Side-chain replacements in a minibinder against a nuclear transport factor 2 family protein

The target is a nuclear transport factor 2 family protein from Cyanophyceae: MQAEIIDVVNRIGLMADRRDWQACRDVFSDRVETDYTSLNGGQPTSVNADDLINGWKAFFTQTFTTTQHLIGSHVVTITGDRAICLSNFQAHHVYLDTQKGTWTLGGFYEHTLVHTADGWRVNRMKMTWTWEQGTRP

The starting design is a 71-residue minibinder: SYFENFEDMSPIELMQLLMKMLEDMQKHGKGGKMKELMDEIARLLFMLMMGMQSGNEDEAADEVYRFLRRQ

Computed backbone of the complex, before any changes:
Amino acid sequence: MQAEIIDVVNRIGLMADRRDWQACRDVFSDRVETDYTSLNGGQPTSVNADDLINGWKAFFTQTFTTTQHLIGSHVVTITGDRAICLSNFQAHHVYLDTQKGTWTLGGFYEHTLVHTADGWRVNRMKMTWTWEQGTRP
Amino acid sequence: SYFENFEDMSPIELMQLLMKMLEDMQKHGKGGKMKELMDEIARLLFMLMMGMQSGNEDEAADEVYRFLRRQ
């Protein structure tokens, strides 16, 4: 049960890094609450998961030759059919344009998951950016 | 023709337009100036995506409109 939740959270980064966008999409519920305000300001919002993944696909494919999301230090709390997973992350990006070099950021993720008939799905993500190196896009 | 009325597009519609532009440009090769243009479109796509994930999509859309007017 805890291992299944950790597996789902890890697939977000791993499948994007492997360019398996369908596997990445399958991690999510149809709508996802997102809070990337630590990086971009603003306020938490809700997005369609298909739009989210299609955007990541287009951006990553055009911009980076290699990406690597390392997600770990998981702390999982399960309450009924819901779960929260806290984790550390580091995301390393190597640009296709060699003049731009790399972009790396790290911090914390918080994922909220719901148990469905098809397994656990992420319906909320929060990223708290704590450090960054290299050239941001 | 396809760039008419882009200022009425929602942030989602703009994102879809930028994705289509990248797809179409990839079919025509990746020369030096074309690559620079594709990279700028990808940066705008990133801005739209970050805005959509943080409730700032209208501000990101303004940057896309400015870019499209220059083309």

At the start, binder helix 1 lies along the helical stretch of the target from Asp51 to Gln62. Helix 2 sets Leu45, Phe46, Met49 and Met50 against a hydrophobic surface that includes target Tyr36, Leu39, Trp56, Phe59, Trp103 and Pro137. Binder residues Gln53 to Asn56 add hydrogen bonds, many to the target backbone between Thr34 and Gln43.

All structures and outcomes here come from prediction rather than measurement. Each candidate is made from the best design so far and compared with it.

1. Taken on its own, binder Asn56 to Met appears binding-neutral in the prediction. This helix 3 residue gives up hydrogen bonds to the backbone of target Asn40 and Gly41 and rests against target Gly42 instead. The trade seems about even, and the starting design stays.

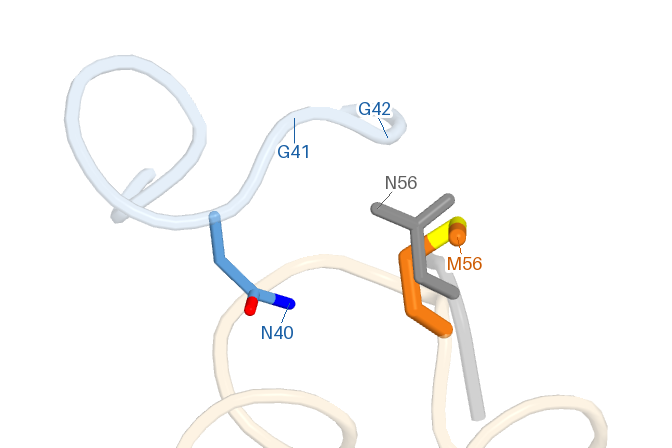
Binder Asn56 to Met near target Asn40, Gly41 and Gly42, with the old side chain gray, the new one orange and target residues blue. Throughout, dashed lines are the polar contacts of just the one model drawn; the description keeps to bonds found in a majority of the models.

2. The likely effect of binder Gln26 to Arg is that predicted binding gets much stronger. The helix 1 glutamine already hydrogen-bonds to target Gln62. Arginine keeps that bond, lies against the residue and also bonds to its backbone, plausibly thanks to its longer reach and extra donors. Binder Met19 and Glu23 now engage Gln62 too, and binder Ile12 reaches target Asn54, while binder Leu45, Met49 and Asn56 lose contact with target Ala58, Gly55 and Gly41, respectively. Arg26 is carried forward.

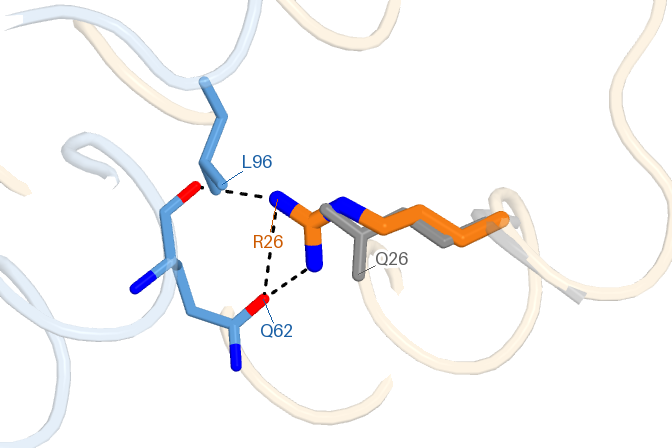
Binder Gln26 to Arg near target Gln62 and Leu96, with the old binder laid onto the new pose.

3. What happens to predicted binding with binder Phe46 to Trp is that it stays put. Both rings reach from helix 2 to target Phe59, Trp103, Arg136 and Pro137, and tryptophan also touches target Leu39. There seems to be room for the larger ring but little reward, so Phe46 remains.

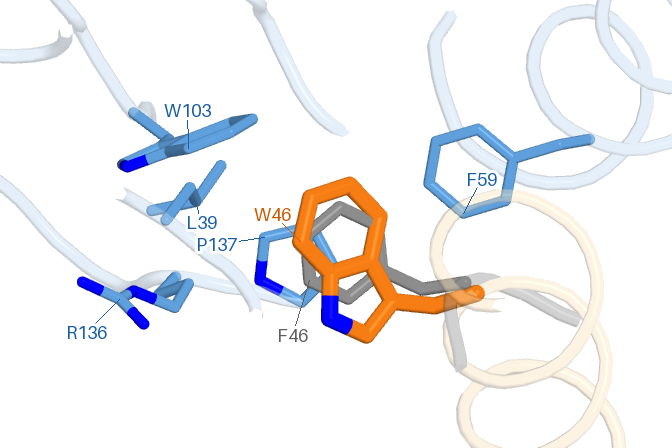
Binder Phe46 to Trp among target Leu39, Phe59, Trp103, Arg136 and Pro137.

4. By itself, binder Met15 to Tyr is predicted to disfavor binding strongly. The helix 1 methionine lies over target Gly55 and Ala58, whereas tyrosine meets target Thr45 with the binder docked differently. A rigid ring may not fit where a flexible chain lay close to the target helix. Met15 stays.

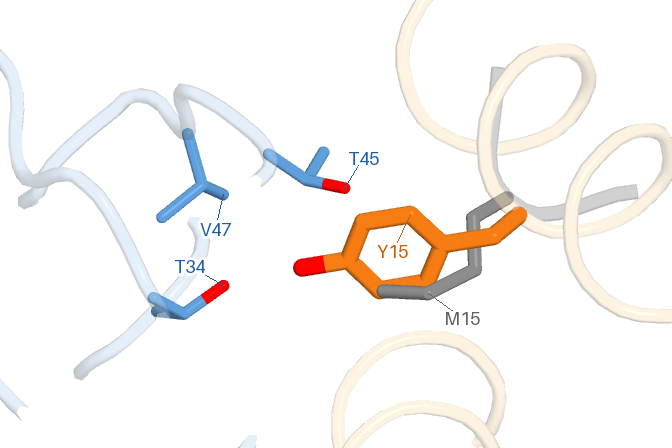
Binder Met15 to Tyr near target Thr34, Thr45 and Val47, with the old binder laid onto the new pose.

5. The expected effect of binder Ser54 to Pro is that binding gets much weaker. At the end of helix 2, serine touches target Thr37, hydrogen-bonds to target Asn40 and pairs backbone to backbone with target Gln43. With proline the binder shifts, and the residue meets target Leu39 and bonds through its backbone to target Arg136. Proline has neither a hydroxyl nor a backbone NH and restricts the chain, which probably undoes the original arrangement. Ser54 is kept.

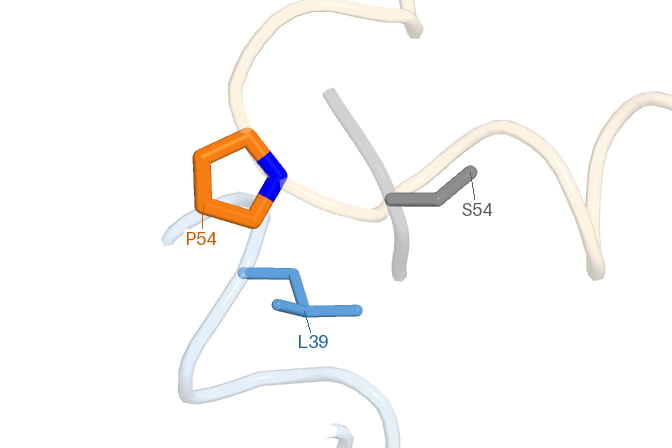
Binder Ser54 to Pro near target Leu39, with the old binder laid onto the new pose.

6. With binder Ile12 to Thr, computed binding goes down. Isoleucine in helix 1 sits against target Asp51 and Asn54, but threonine only grazes Asp51. Even polar residues offer carbon atoms to lean on, and the smaller side chain probably covers too little of them. A new contact between binder Gln53 and target Trp56 does not make up for it, and Ile12 stays.

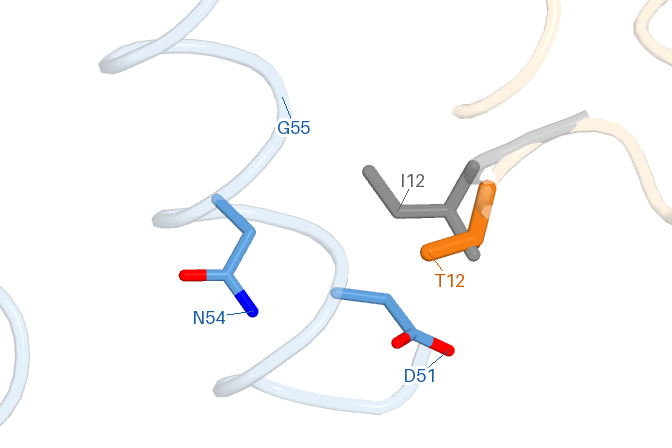
Binder Ile12 to Thr beside target Asp51, Asn54 and Gly55.

7. Taken alone, binder Leu45 to Val appears to disfavor binding sharply in the model. Leucine in helix 2 touches target Phe59 and Gln62, while valine reaches only Phe59. Helix 1 also loosens: binder Ile12 leaves target Asn54, and binder Leu22 and Glu23 leave target Gln62. Valine is shorter and, being beta-branched, less suited to a helix, so it may disturb how both helices sit. Leu45 remains.

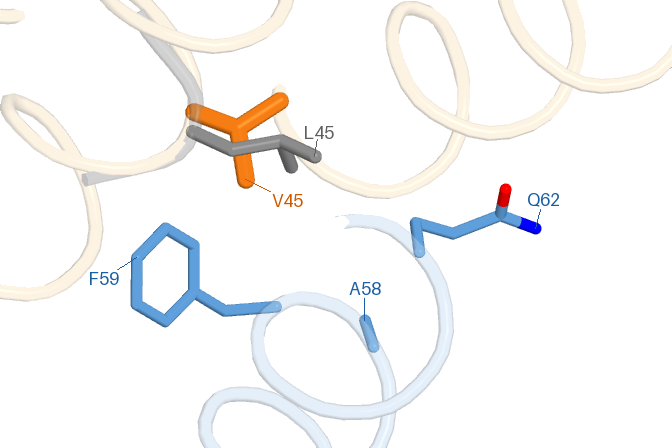
Binder Leu45 to Val beside target Ala58, Phe59 and Gln62.

8. The likely effect of binder Met19 to Ala is that modelled binding gets stronger. This helix 1 position keeps its contact with target Ala58 but gives up target Gln62, as do binder Glu23 and Leu45. Those losses do not explain a gain. Relief of crowding or alanine's preference for helices might. Ala19 joins Arg26 in the best design so far.

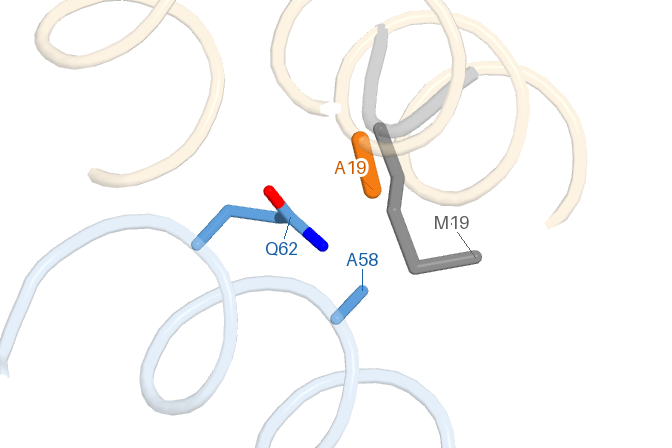
Binder Met19 to Ala beside target Ala58 and Gln62.

9. With binder Ile12 to Leu, predicted binding stays put. Leucine covers target Asp51 and Asn54 as isoleucine does. Read alongside threonine, this suggests that nonpolar bulk matters more here than where the chain branches. Ile12 is retained.

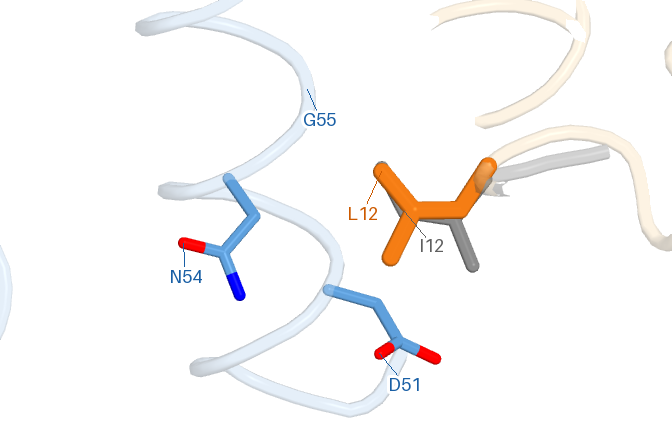
Binder Ile12 to Leu beside target Asp51, Asn54 and Gly55.

10. On its own, binder Asp24 to Glu is computed to be binding-neutral. Neither side chain makes lasting contact with the target from this helix 1 position, and the charge is unchanged. Asp24 stays.

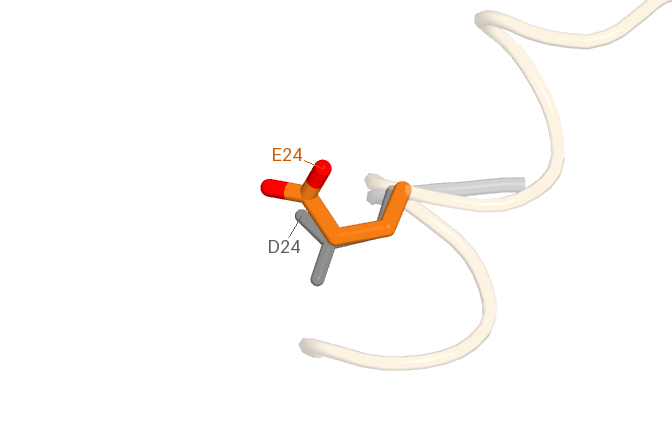
Binder Asp24 to Glu, with no target residue close enough to draw.

11. The expected effect of binder Pro11 to Ala is that binding gets neither stronger nor weaker. Neither residue consistently touches the target, and freeing the backbone at this point in helix 1 seems to matter little. Pro11 stays.

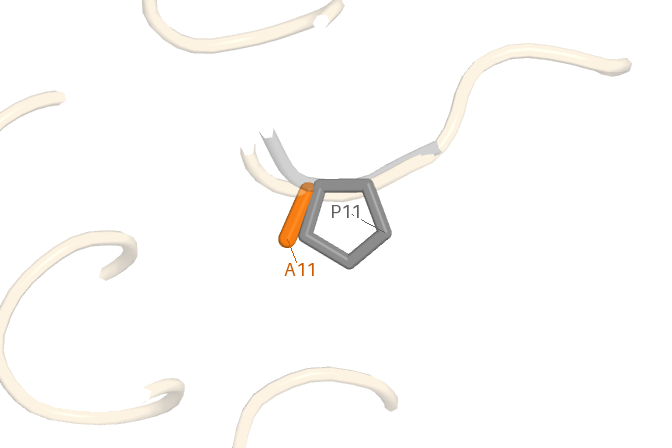
Binder Pro11 to Ala, with no target residue near enough to show.

12. What happens to modelled binding with binder Tyr65 to Arg is that it holds level. This helix 3 position has no settled target partner in either form, which probably explains why even a new charge goes unnoticed. Tyr65 is kept.

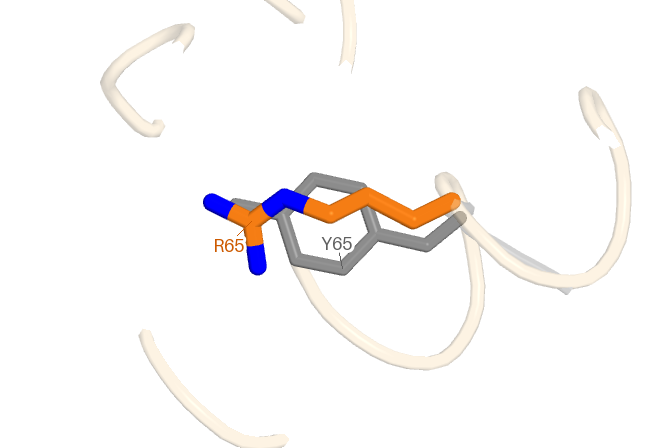
Binder Tyr65 to Arg, with no target residue within drawing range.

13. Taken on its own, binder Phe46 to Leu is predicted to disfavor binding. Leucine keeps target Phe59 and Pro137 but misses Trp103 and Arg136. Binder Arg43 also leaves target Pro137, and target Tyr36 loses its contact with binder Met50 and its backbone pairing with binder Gln53. Since tryptophan is tolerated, this patch seems to need a broad aromatic face. Phe46 remains.

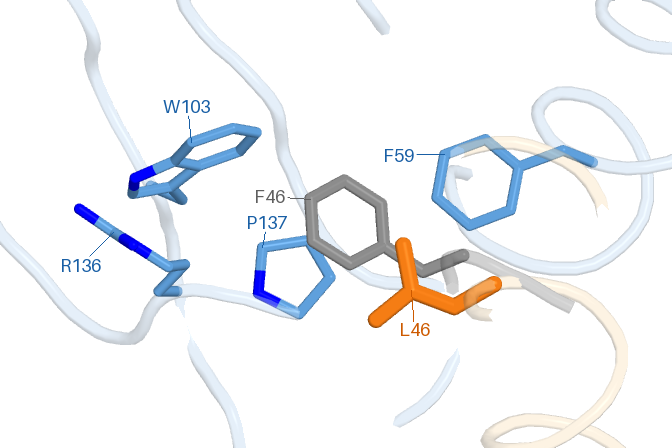
Binder Phe46 to Leu among target Phe59, Trp103, Arg136 and Pro137.

14. The likely effect of binder Gly55 to Ala is that computed binding is about unchanged. The loop glycine just brushes target Gln43 and Thr45. Alanine sits more firmly on Gln43, but binder Ser54 loses target Thr37, perhaps cancelling the gain. Gly55 stays.

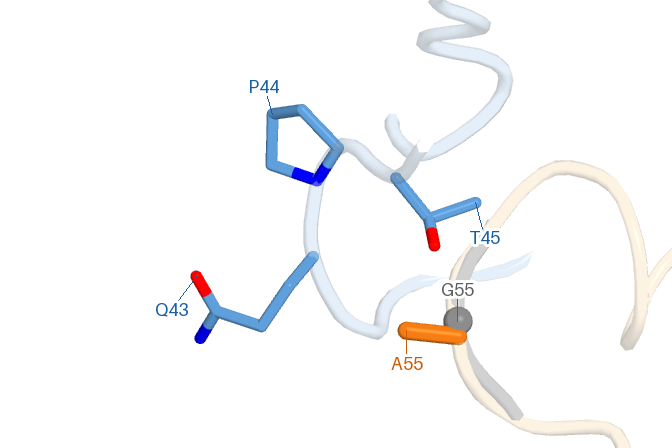
Binder Gly55 to Ala near target Gln43, Pro44 and Thr45.

15. With binder Asn56 to His, predicted binding stays where it is. Asparagine hydrogen-bonds to the backbone of target Asn40. Histidine bonds to that of target Gly42 and lies against both residues, while binder Ser54 slips off target Thr37. As with methionine, different contacts seem to serve equally well, and Asn56 is kept.

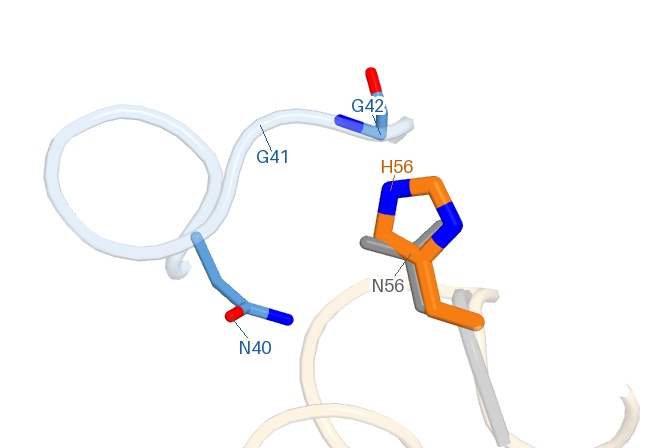
Binder Asn56 to His near target Asn40, Gly41 and Gly42.

16. By itself, binder Ser54 to Asn appears binding-neutral in the model. Unlike proline, asparagine preserves the contact with target Thr37 and the backbone pairing with target Gln43, which may be what counts. Its side chain bonds to the backbone of target Gly41 in place of target Asn40, and binder Met50 and Asn56 also lose their bonds to Asn40. Ser54 stays.

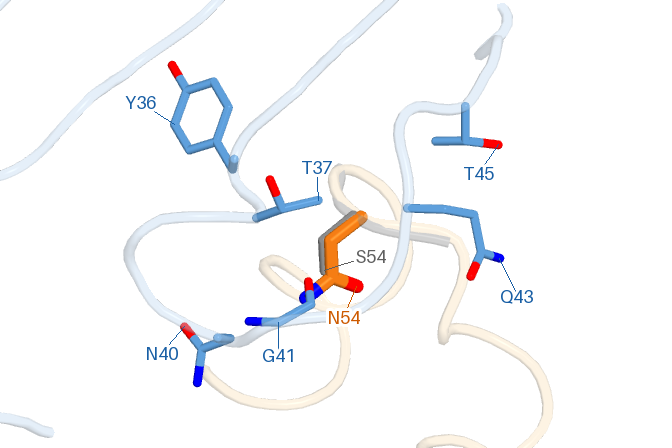
Binder Ser54 to Asn among target Tyr36, Thr37, Asn40, Gly41, Gln43 and Thr45.

17. The expected effect of binder Ala42 to Lys is that binding gets neither stronger nor weaker. Alanine in helix 2 skims target Phe59, and lysine only skims Phe59 and Gln62. Binder Ala19 and Leu45 gain contact with target Gln62, and binder Gly55 pairs with the backbone of target Gln43, while binder Arg43 leaves target Pro137. These shifts bring no clear benefit, so Ala42 remains.

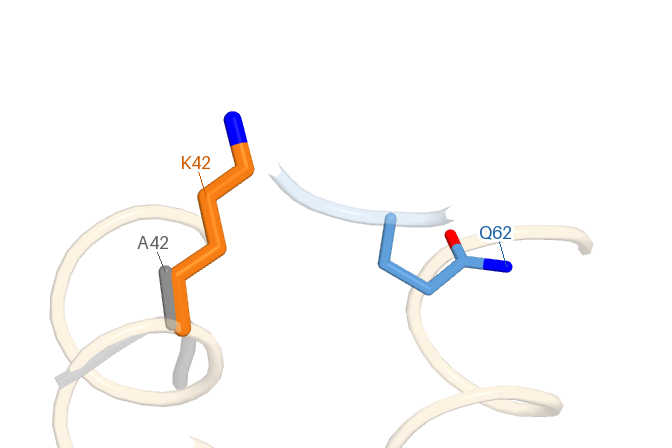
Binder Ala42 to Lys near target Gln62.

The best design overall carries Gln26 to Arg and Met19 to Ala, and is predicted to bind far better than the start, with a confidently modelled interface: SYFENFEDMSPIELMQLLAKMLEDMRKHGKGGKMKELMDEIARLLFMLMMGMQSGNEDEAADEVYRFLRRQ

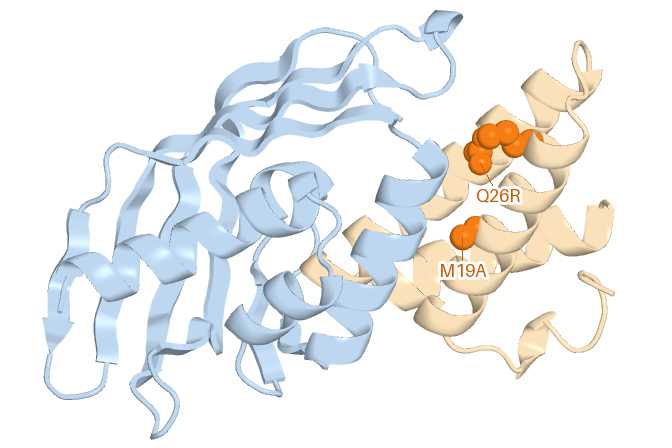
The whole final complex, with the target pale blue, the binder pale orange and the replaced side chains, Ala19 and Arg26, as orange spheres.

On binder helix 1, the predictions favor arginine at 26 to hold both the side chain and backbone of target Gln62, and a small alanine at 19 facing target Ala58. They prefer flexible methionine to tyrosine at 15, over target Gly55, and isoleucine or leucine to threonine at 12, against target Asp51 and Asn54.

On helix 2, they favor leucine over valine at 45, against target Phe59, and an aromatic ring over leucine at 46, spanning target Phe59, Trp103, Arg136 and Pro137. At 54 they favor serine or asparagine, which keep the backbone paired with target Gln43, and strongly disfavor proline. Binder Met49, Met50 and Gln53 also sit in the modelled interface, and binder Lys35 forms a salt bridge with target Asp97, but no replacement tests them. The replacements tried at binder positions 11, 24, 42, 55, 56 and 65 make little predicted difference.